User: My target is a DUF4440 domain-containing protein from Burkholderiaceae.

Target sequence: MTTGPDFFDLAHKLEDTRWQLLLNADANALTDLLSDDLQFVHSSGLKDDKTNYLDAVRAGTVIYRSANSRIETVVPLGDESFVASGALKMEATVRGTERSLHSLFMVVWRREQETWRLVAHQTTLLPA

Starting minibinder: SLRALVQDPALRARYKRLVDAYRALKNYVDAHPGDREAQAELDRRYSPETQAFLEALLEALMPI

Predicted complex (target, then binder):
Amino acid sequence: MTTGPDFFDLAHKLEDTRWQLLLNADANALTDLLSDDLQFVHSSGLKDDKTNYLDAVRAGTVIYRSANSRIETVVPLGDESFVASGALKMEATVRGTERSLHSLFMVVWRREQETWRLVAHQTTLLPA
Amino acid sequence: SLRALVQDPALRARYKRLVDAYRALKNYVDAHPGDREAQAELDRRYSPETQAFLEALLEALMPI
């Protein structure tokens, strides 16, 4: 039955949306995509809540230049949340220094009221 | 540990200001190798030991 979302298609669309907002540095639109419960663990090991994450984008501390993100696996957790995993190649400037990362990621999305929001994100760096 | 230091909200904000100031001067000096006054200011403000610590803080505060 397809009356609920195709979770793979949903994960793909949400990931695409998140990256388009990041590449445009659209912190205002990102605010609506992020859960107030956000736990974002960066490849560096730095853990951000929603406020810290948005502050870095607003301040231009991180500026994303390109991203190639691919969803590989999606596991629904009932009808209102899912875990997705995949791979990311990304280029950014952080405090004026260029960085390129190749990572595996695992994320949790949850529907909060009528909106799907990112609740958790963690990456693992892959060797070159 | 540096991870513990950067996760404390008050210390994180303080260290962020310190690394931002350091990174701005360092970036300028790196982009202008002929500006001897800027190089001297960098060396005066930051000992080699302090620069190593601030570079480690920069990595710990990397939001990627």

Where is the site?

Reply: It spans target His42 to Asp48, Asn52, Ala56, and the strands and loops around Tyr64 and Arg95. Every structure and binding effect described here is computed rather than measured.

User: What do the binder swaps Arg3Leu and Arg12Asp do?

Reply: Arg3 in helix 1 grazes target Gly45, while Arg12 in helix 2 touches target Leu46 and Asn52 and pairs with Asp48. This candidate ranks far worse, with no reliable placement. Repulsion from target Asp48 may contribute.

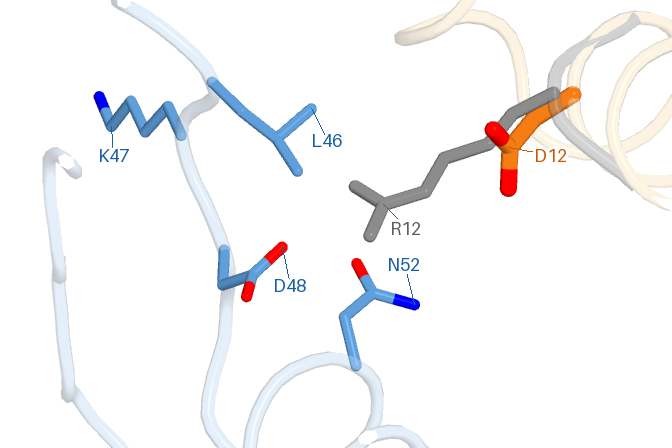
Arg12Asp overlaid on the earlier pose, old side chain gray and new orange, with target Leu46, Asp48 and Asn52 in blue. Throughout, dashed lines are the polar contacts of just the one model drawn; the text goes by what most predictions agree on, which may be fewer bonds.

User: And Arg23Met, Leu61Phe and Pro63Ala?

Reply: Arg23 in helix 2 and the Leu61 backbone in helix 4 contact target Arg95. Pro63, in the tail, meets target His42, Ala56, Thr61, Val62 and Val94. The calculation strongly disfavors the trio, leaving the pose uncertain and the blame unassigned.

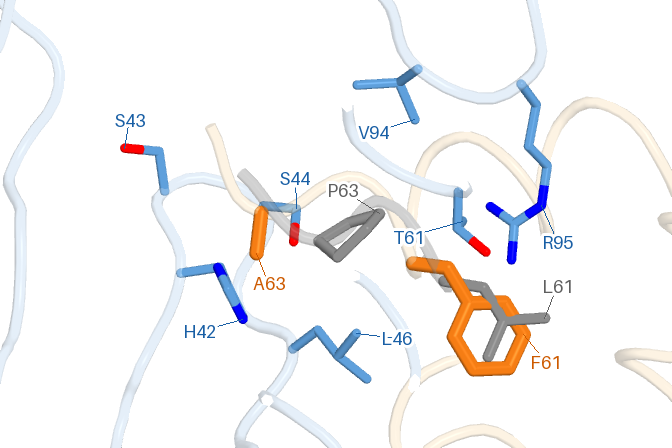
Pro63Ala and Leu61Phe overlaid on the earlier pose, near target His42, Val94 and Arg95.

User: What about Gln7Asp, Arg23His and Leu58Trp?

Reply: Gln7 in helix 1 brushes target Gly45 to Lys47, while Arg23 and helix 4's Leu58 rest against target Arg95. The candidate ranks worse and docks uncertainly. Tryptophan might crowd the site, but no swap is isolated.

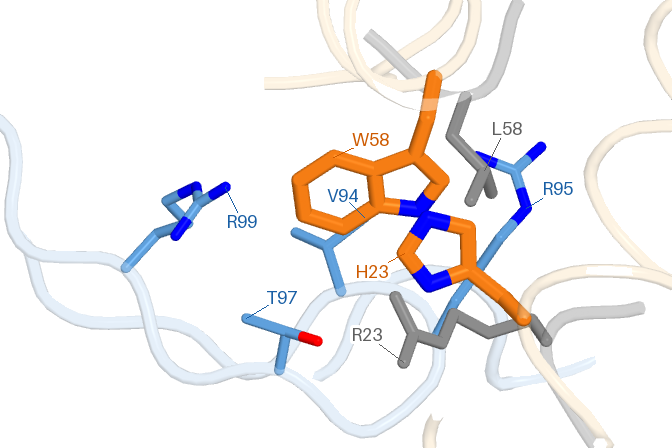
Leu58Trp and Arg23His near target Arg95 and Arg99.

User: Arg23Met alone?

Reply: Replacing this neighbor of target Arg95 ranks better, so the candidate becomes the reference, the design that subsequent swaps build on and are compared with. Methionine keeps the contact, and binder Val19 joins it. Removing a positive charge beside arginine probably helps.

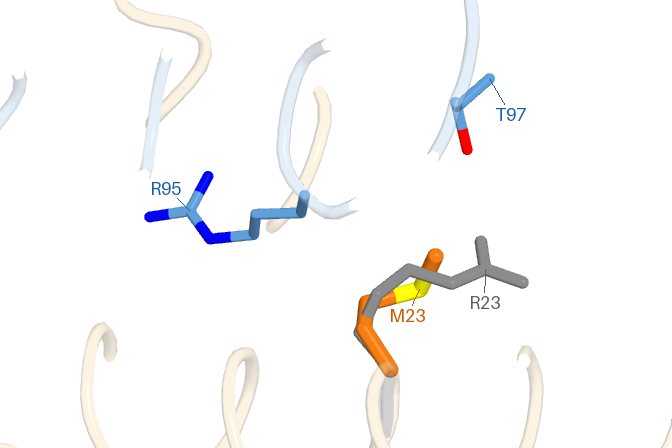
Arg23Met beside target Arg95 and Thr97.

User: Arg12Asp by itself?

Reply: Arg12 holds target Leu46, Asp48 and Asn52, and here also the Lys47 backbone. The swap ranks far worse, with no dependable pose. It likely turns a salt bridge into repulsion and shortens the reach for packing.

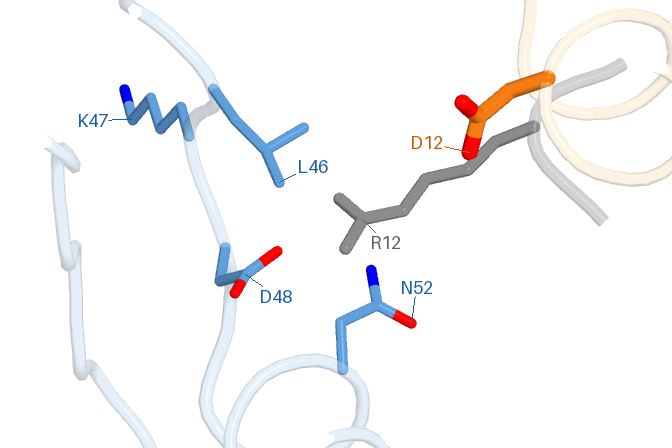
Arg12Asp near target Leu46, Lys47, Asp48 and Asn52.

User: How does Asp20His fare?

Reply: Asp20 in helix 2 forms a salt bridge with target Arg95. Histidine is strongly disfavored, and the complex is unresolved. A mostly neutral ring presumably cannot replace the negative charge.

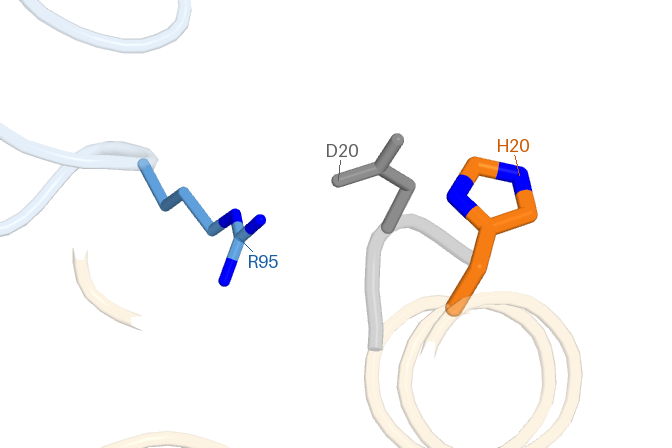
Asp20His beside target Arg95.

User: Arg3Ala with Arg12Pro?

Reply: Arg3 now hydrogen-bonds to the target backbone at Ser44 and Gly45, and Arg12 pairs with target Asp48. This ranks far worse, without a trustworthy pose. Proline forfeits the salt bridge and may distort helix 2, though losing Arg3 could also matter.

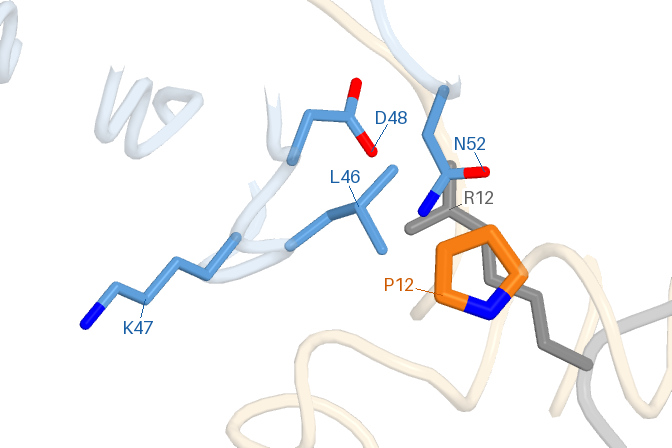
Arg12Pro near target Leu46, Asp48 and Asn52.

User: Leu58Gln and Ile64Val?

Reply: Leu58 lightly touches target Arg95 and Arg99. The terminal Ile64 nestles among target Tyr64, Met90, Val94, Arg99 and Leu101. The ranking is about level, so the reference stays. Gln58 hydrogen-bonds to target Val94 and Arg95, but Val64 loses target Arg99 and binder Gln7 loses its bond to target Lys47. Gains and losses may cancel.

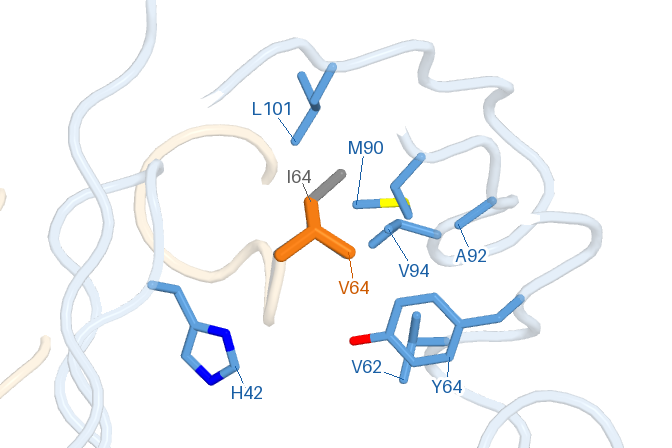
Ile64Val among target Tyr64, Met90, Val94 and Leu101.

User: And Ile64Phe?

Reply: Ile64 occupies that largely hydrophobic pocket while its backbone bonds to target His42, Ser43 and Ser44. Phenylalanine ranks far worse. No convincing pose emerges, plausibly because the ring is too large.

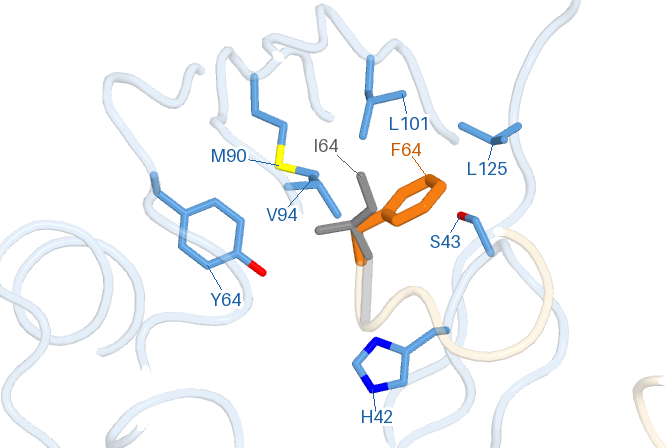
Ile64Phe among target His42, Tyr64, Met90 and Leu101.

User: What of Gln7Asn with Ala13Pro?

Reply: Gln7 lies against target Lys47 and bonds to its backbone, while Ala13 in helix 2 has no lasting contact. The calculation favors the pair, making it the reference. Asn7 adds a bond to the target Gly45 backbone, and binder Val6 now meets target Leu46. The shorter amide may fit better, or Pro13, still without contacts, may act through the fold.

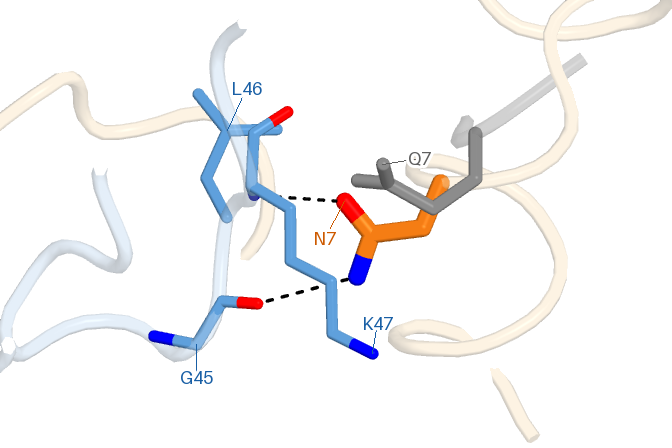
Gln7Asn beside target Gly45, Leu46 and Lys47.

User: Pro63Val?

Reply: Pro63 sits against target Ala56, Thr61, Val62 and Val94, with a backbone bond to His42. Valine is heavily disfavored and cannot be placed reliably. Proline's ring probably shapes the tail in a way that hydrophobicity alone cannot.

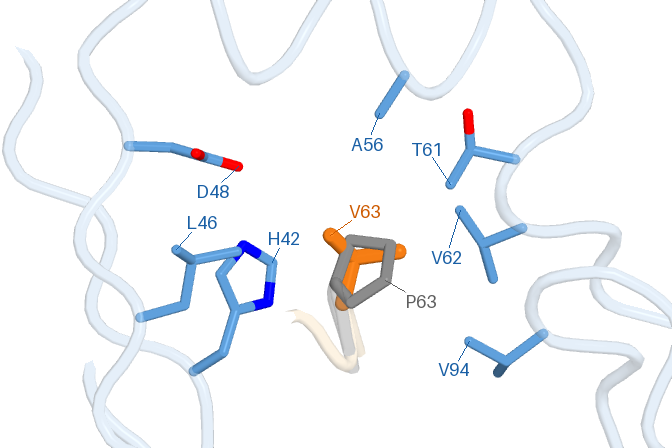
Pro63Val near target His42, Ala56, Thr61 and Val62.

User: Met23Gln plus Gln39Arg?

Reply: Met23 leans on target Arg95, while Gln39 in helix 3 has no steady partner. Together the swaps rank worse. Gln23 still touches target Arg95, but binder Val19, Asp20 and Asn27 lose their hold on it. Methionine may organize that cluster better, although Arg39 could act indirectly.

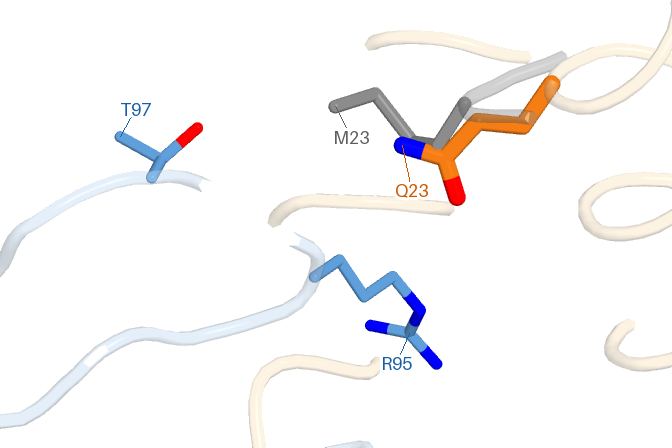
Met23Gln beside target Arg95 and Thr97.

User: How about Arg3His, Leu5Lys and Ala21Glu?

Reply: Arg3 touches target Gly45, while Leu5 in helix 1 and Ala21 in helix 2 lack stable contacts. The candidate ranks better, and all three swaps carry forward. His3 hydrogen-bonds to the target Ser44 backbone, and the others remain unengaged. These contacts do not clearly explain the gain.

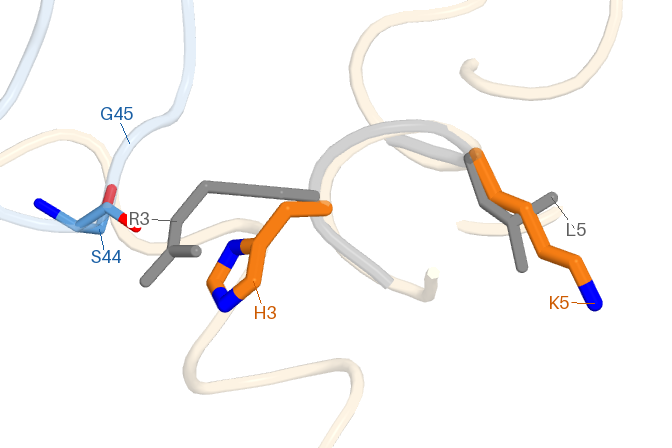
Arg3His and Leu5Lys, with target Ser44 and Gly45.

User: Lys16Glu with Leu58Asp?

Reply: Lys16 in helix 2 skims target Arg95, and Leu58 skims both that arginine and target Arg99. This pair is favored and becomes the reference. Asp58 forms salt bridges with both arginines, while Glu16 has no steady contact. Better charge matching likely outweighs two losses in the tail, Pro63's contact with target Val94 and Ile64's bond to target Ser44. Either swap could contribute.

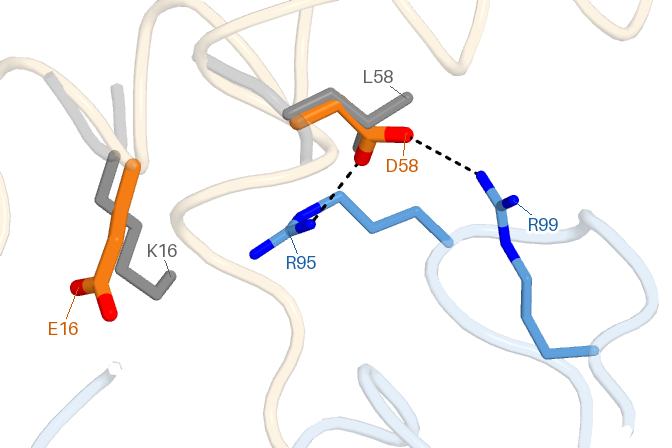
Leu58Asp and Lys16Glu, with target Arg95 and Arg99.

User: Val6Ile?

Reply: Val6 in helix 1 rests on target Leu46. Isoleucine ranks worse. It keeps that contact, and binder Pro63 even gains a bond to target Tyr64, so the contacts leave this unexplained.

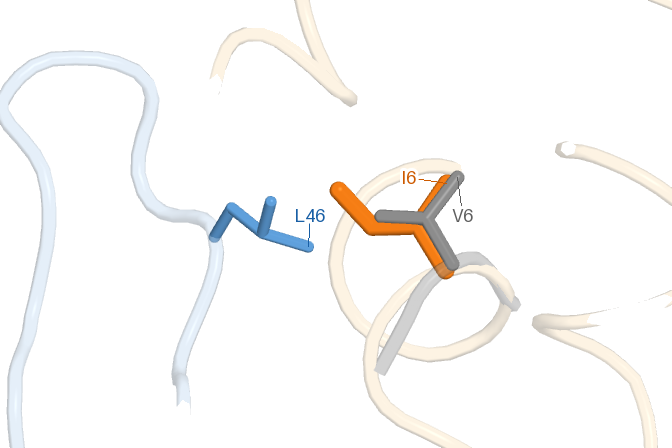
Val6Ile beside target Leu46.

User: What does Pro63Gly do?

Reply: Pro63 now lies against target His42, Ala56, Thr61 and Val62. The calculation disfavors glycine, which makes only glancing contacts. Binder Ile64 loses target Ser43 and Tyr64, and binder Asp20 loses its salt bridge, suggesting that a floppier tail unsettles the wider interface.

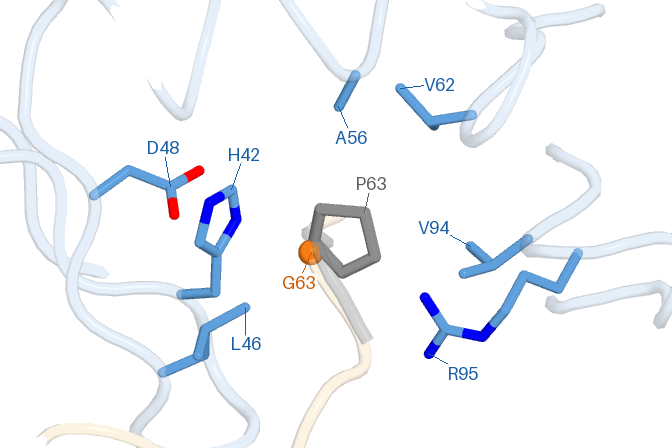
Pro63Gly near target His42, Ala56 and Val62.

User: And Glu59Lys?

Reply: Glu59 in helix 4 pairs with target Arg99. The ranking hardly moves, and the reference keeps glutamate. Lys59 loses the bridge and only brushes target Ser44. Perhaps binder Asp58 is partner enough for that arginine.

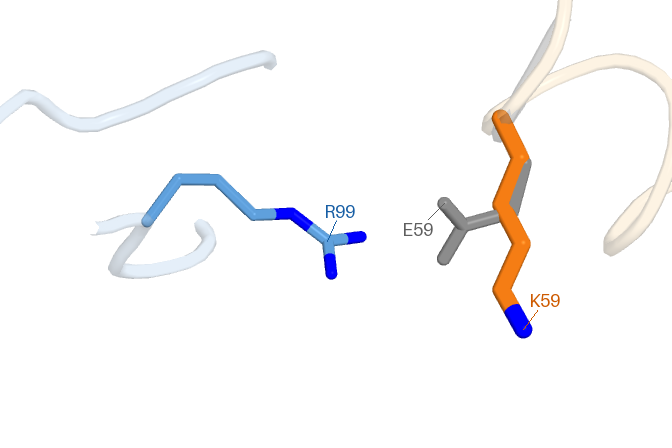
Glu59Lys, with target Arg99.

User: Arg12Phe with Ile64Tyr?

Reply: Arg12 bridges to target Asp48, and Ile64 fills the pocket by target Met90. The candidate ranks far worse, and its placement is unclear. Lost charge pairing, an overfilled pocket or both may be responsible.

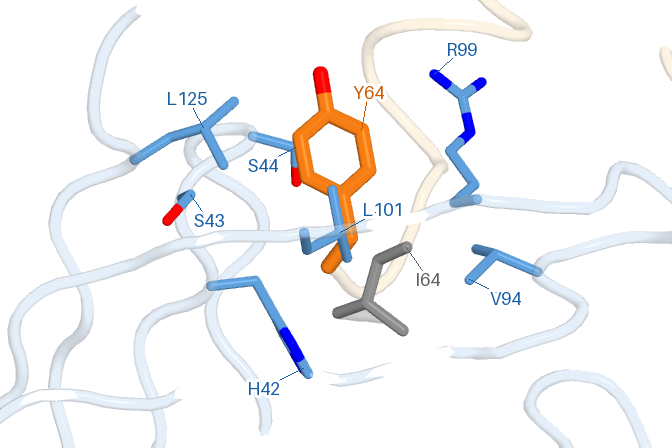
Ile64Tyr near target His42, Val94, Arg99 and Leu101.

User: Arg12Leu, Glu59Lys and Pro63Ile?

Reply: Arg12 and Glu59 pair with target Asp48 and Arg99 respectively, and Pro63 adjoins target His42 and Ala56. The combination is strongly disfavored, with no credible pose. Since Glu59Lys alone is neutral, the other two are likelier causes.

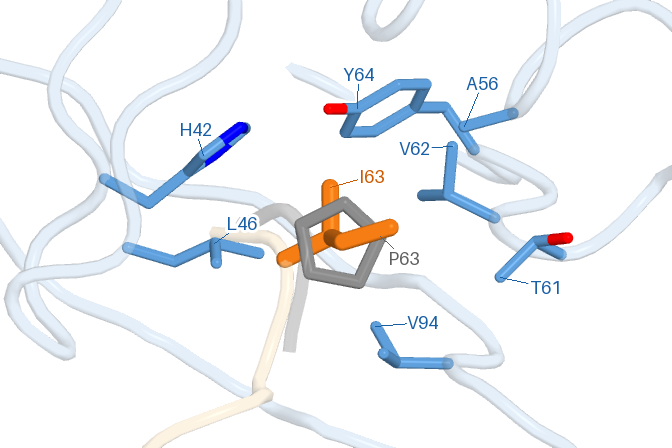
Pro63Ile near target His42, Ala56, Thr61 and Val62.

User: Which design ranks best overall?

Reply: The reference carrying Arg3His, Leu5Lys, Gln7Asn, Ala13Pro, Lys16Glu, Ala21Glu, Arg23Met and Leu58Asp. It ranks far better than the start, and its interface is confidently predicted.

Its sequence: SLHAKVNDPALRPRYERLVDEYMALKNYVDAHPGDREAQAELDRRYSPETQAFLEALDEALMPI

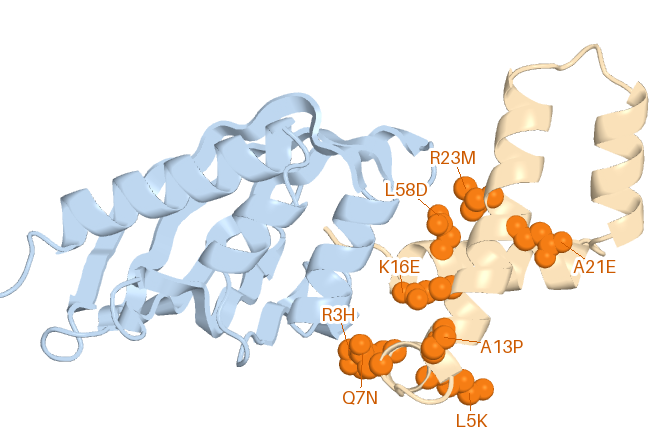
The final complex, target pale blue and binder pale orange, with side chains that differ from the start as orange spheres.

User: What does this target want from a binder?

Reply: The predictions favor surrounding target Arg95 with negative charge and nonpolar packing, from binder Asp20 and Met23. Binder Asp58, favored as part of a pair, also reaches target Arg99, and with it present the Glu59 bridge looks dispensable.

Along target Gly45 to Asp48, they favor binder Arg12 for its salt bridge and packing, valine over isoleucine at position 6, and possibly a short amide at 7. In the binder's tail, they favor Pro63 followed by a compact aliphatic residue, isoleucine or perhaps valine.

The changes to avoid, by these predictions, are replacing binder Arg12, Asp20 or Pro63, placing arginine at 23, and putting an aromatic ring at 64.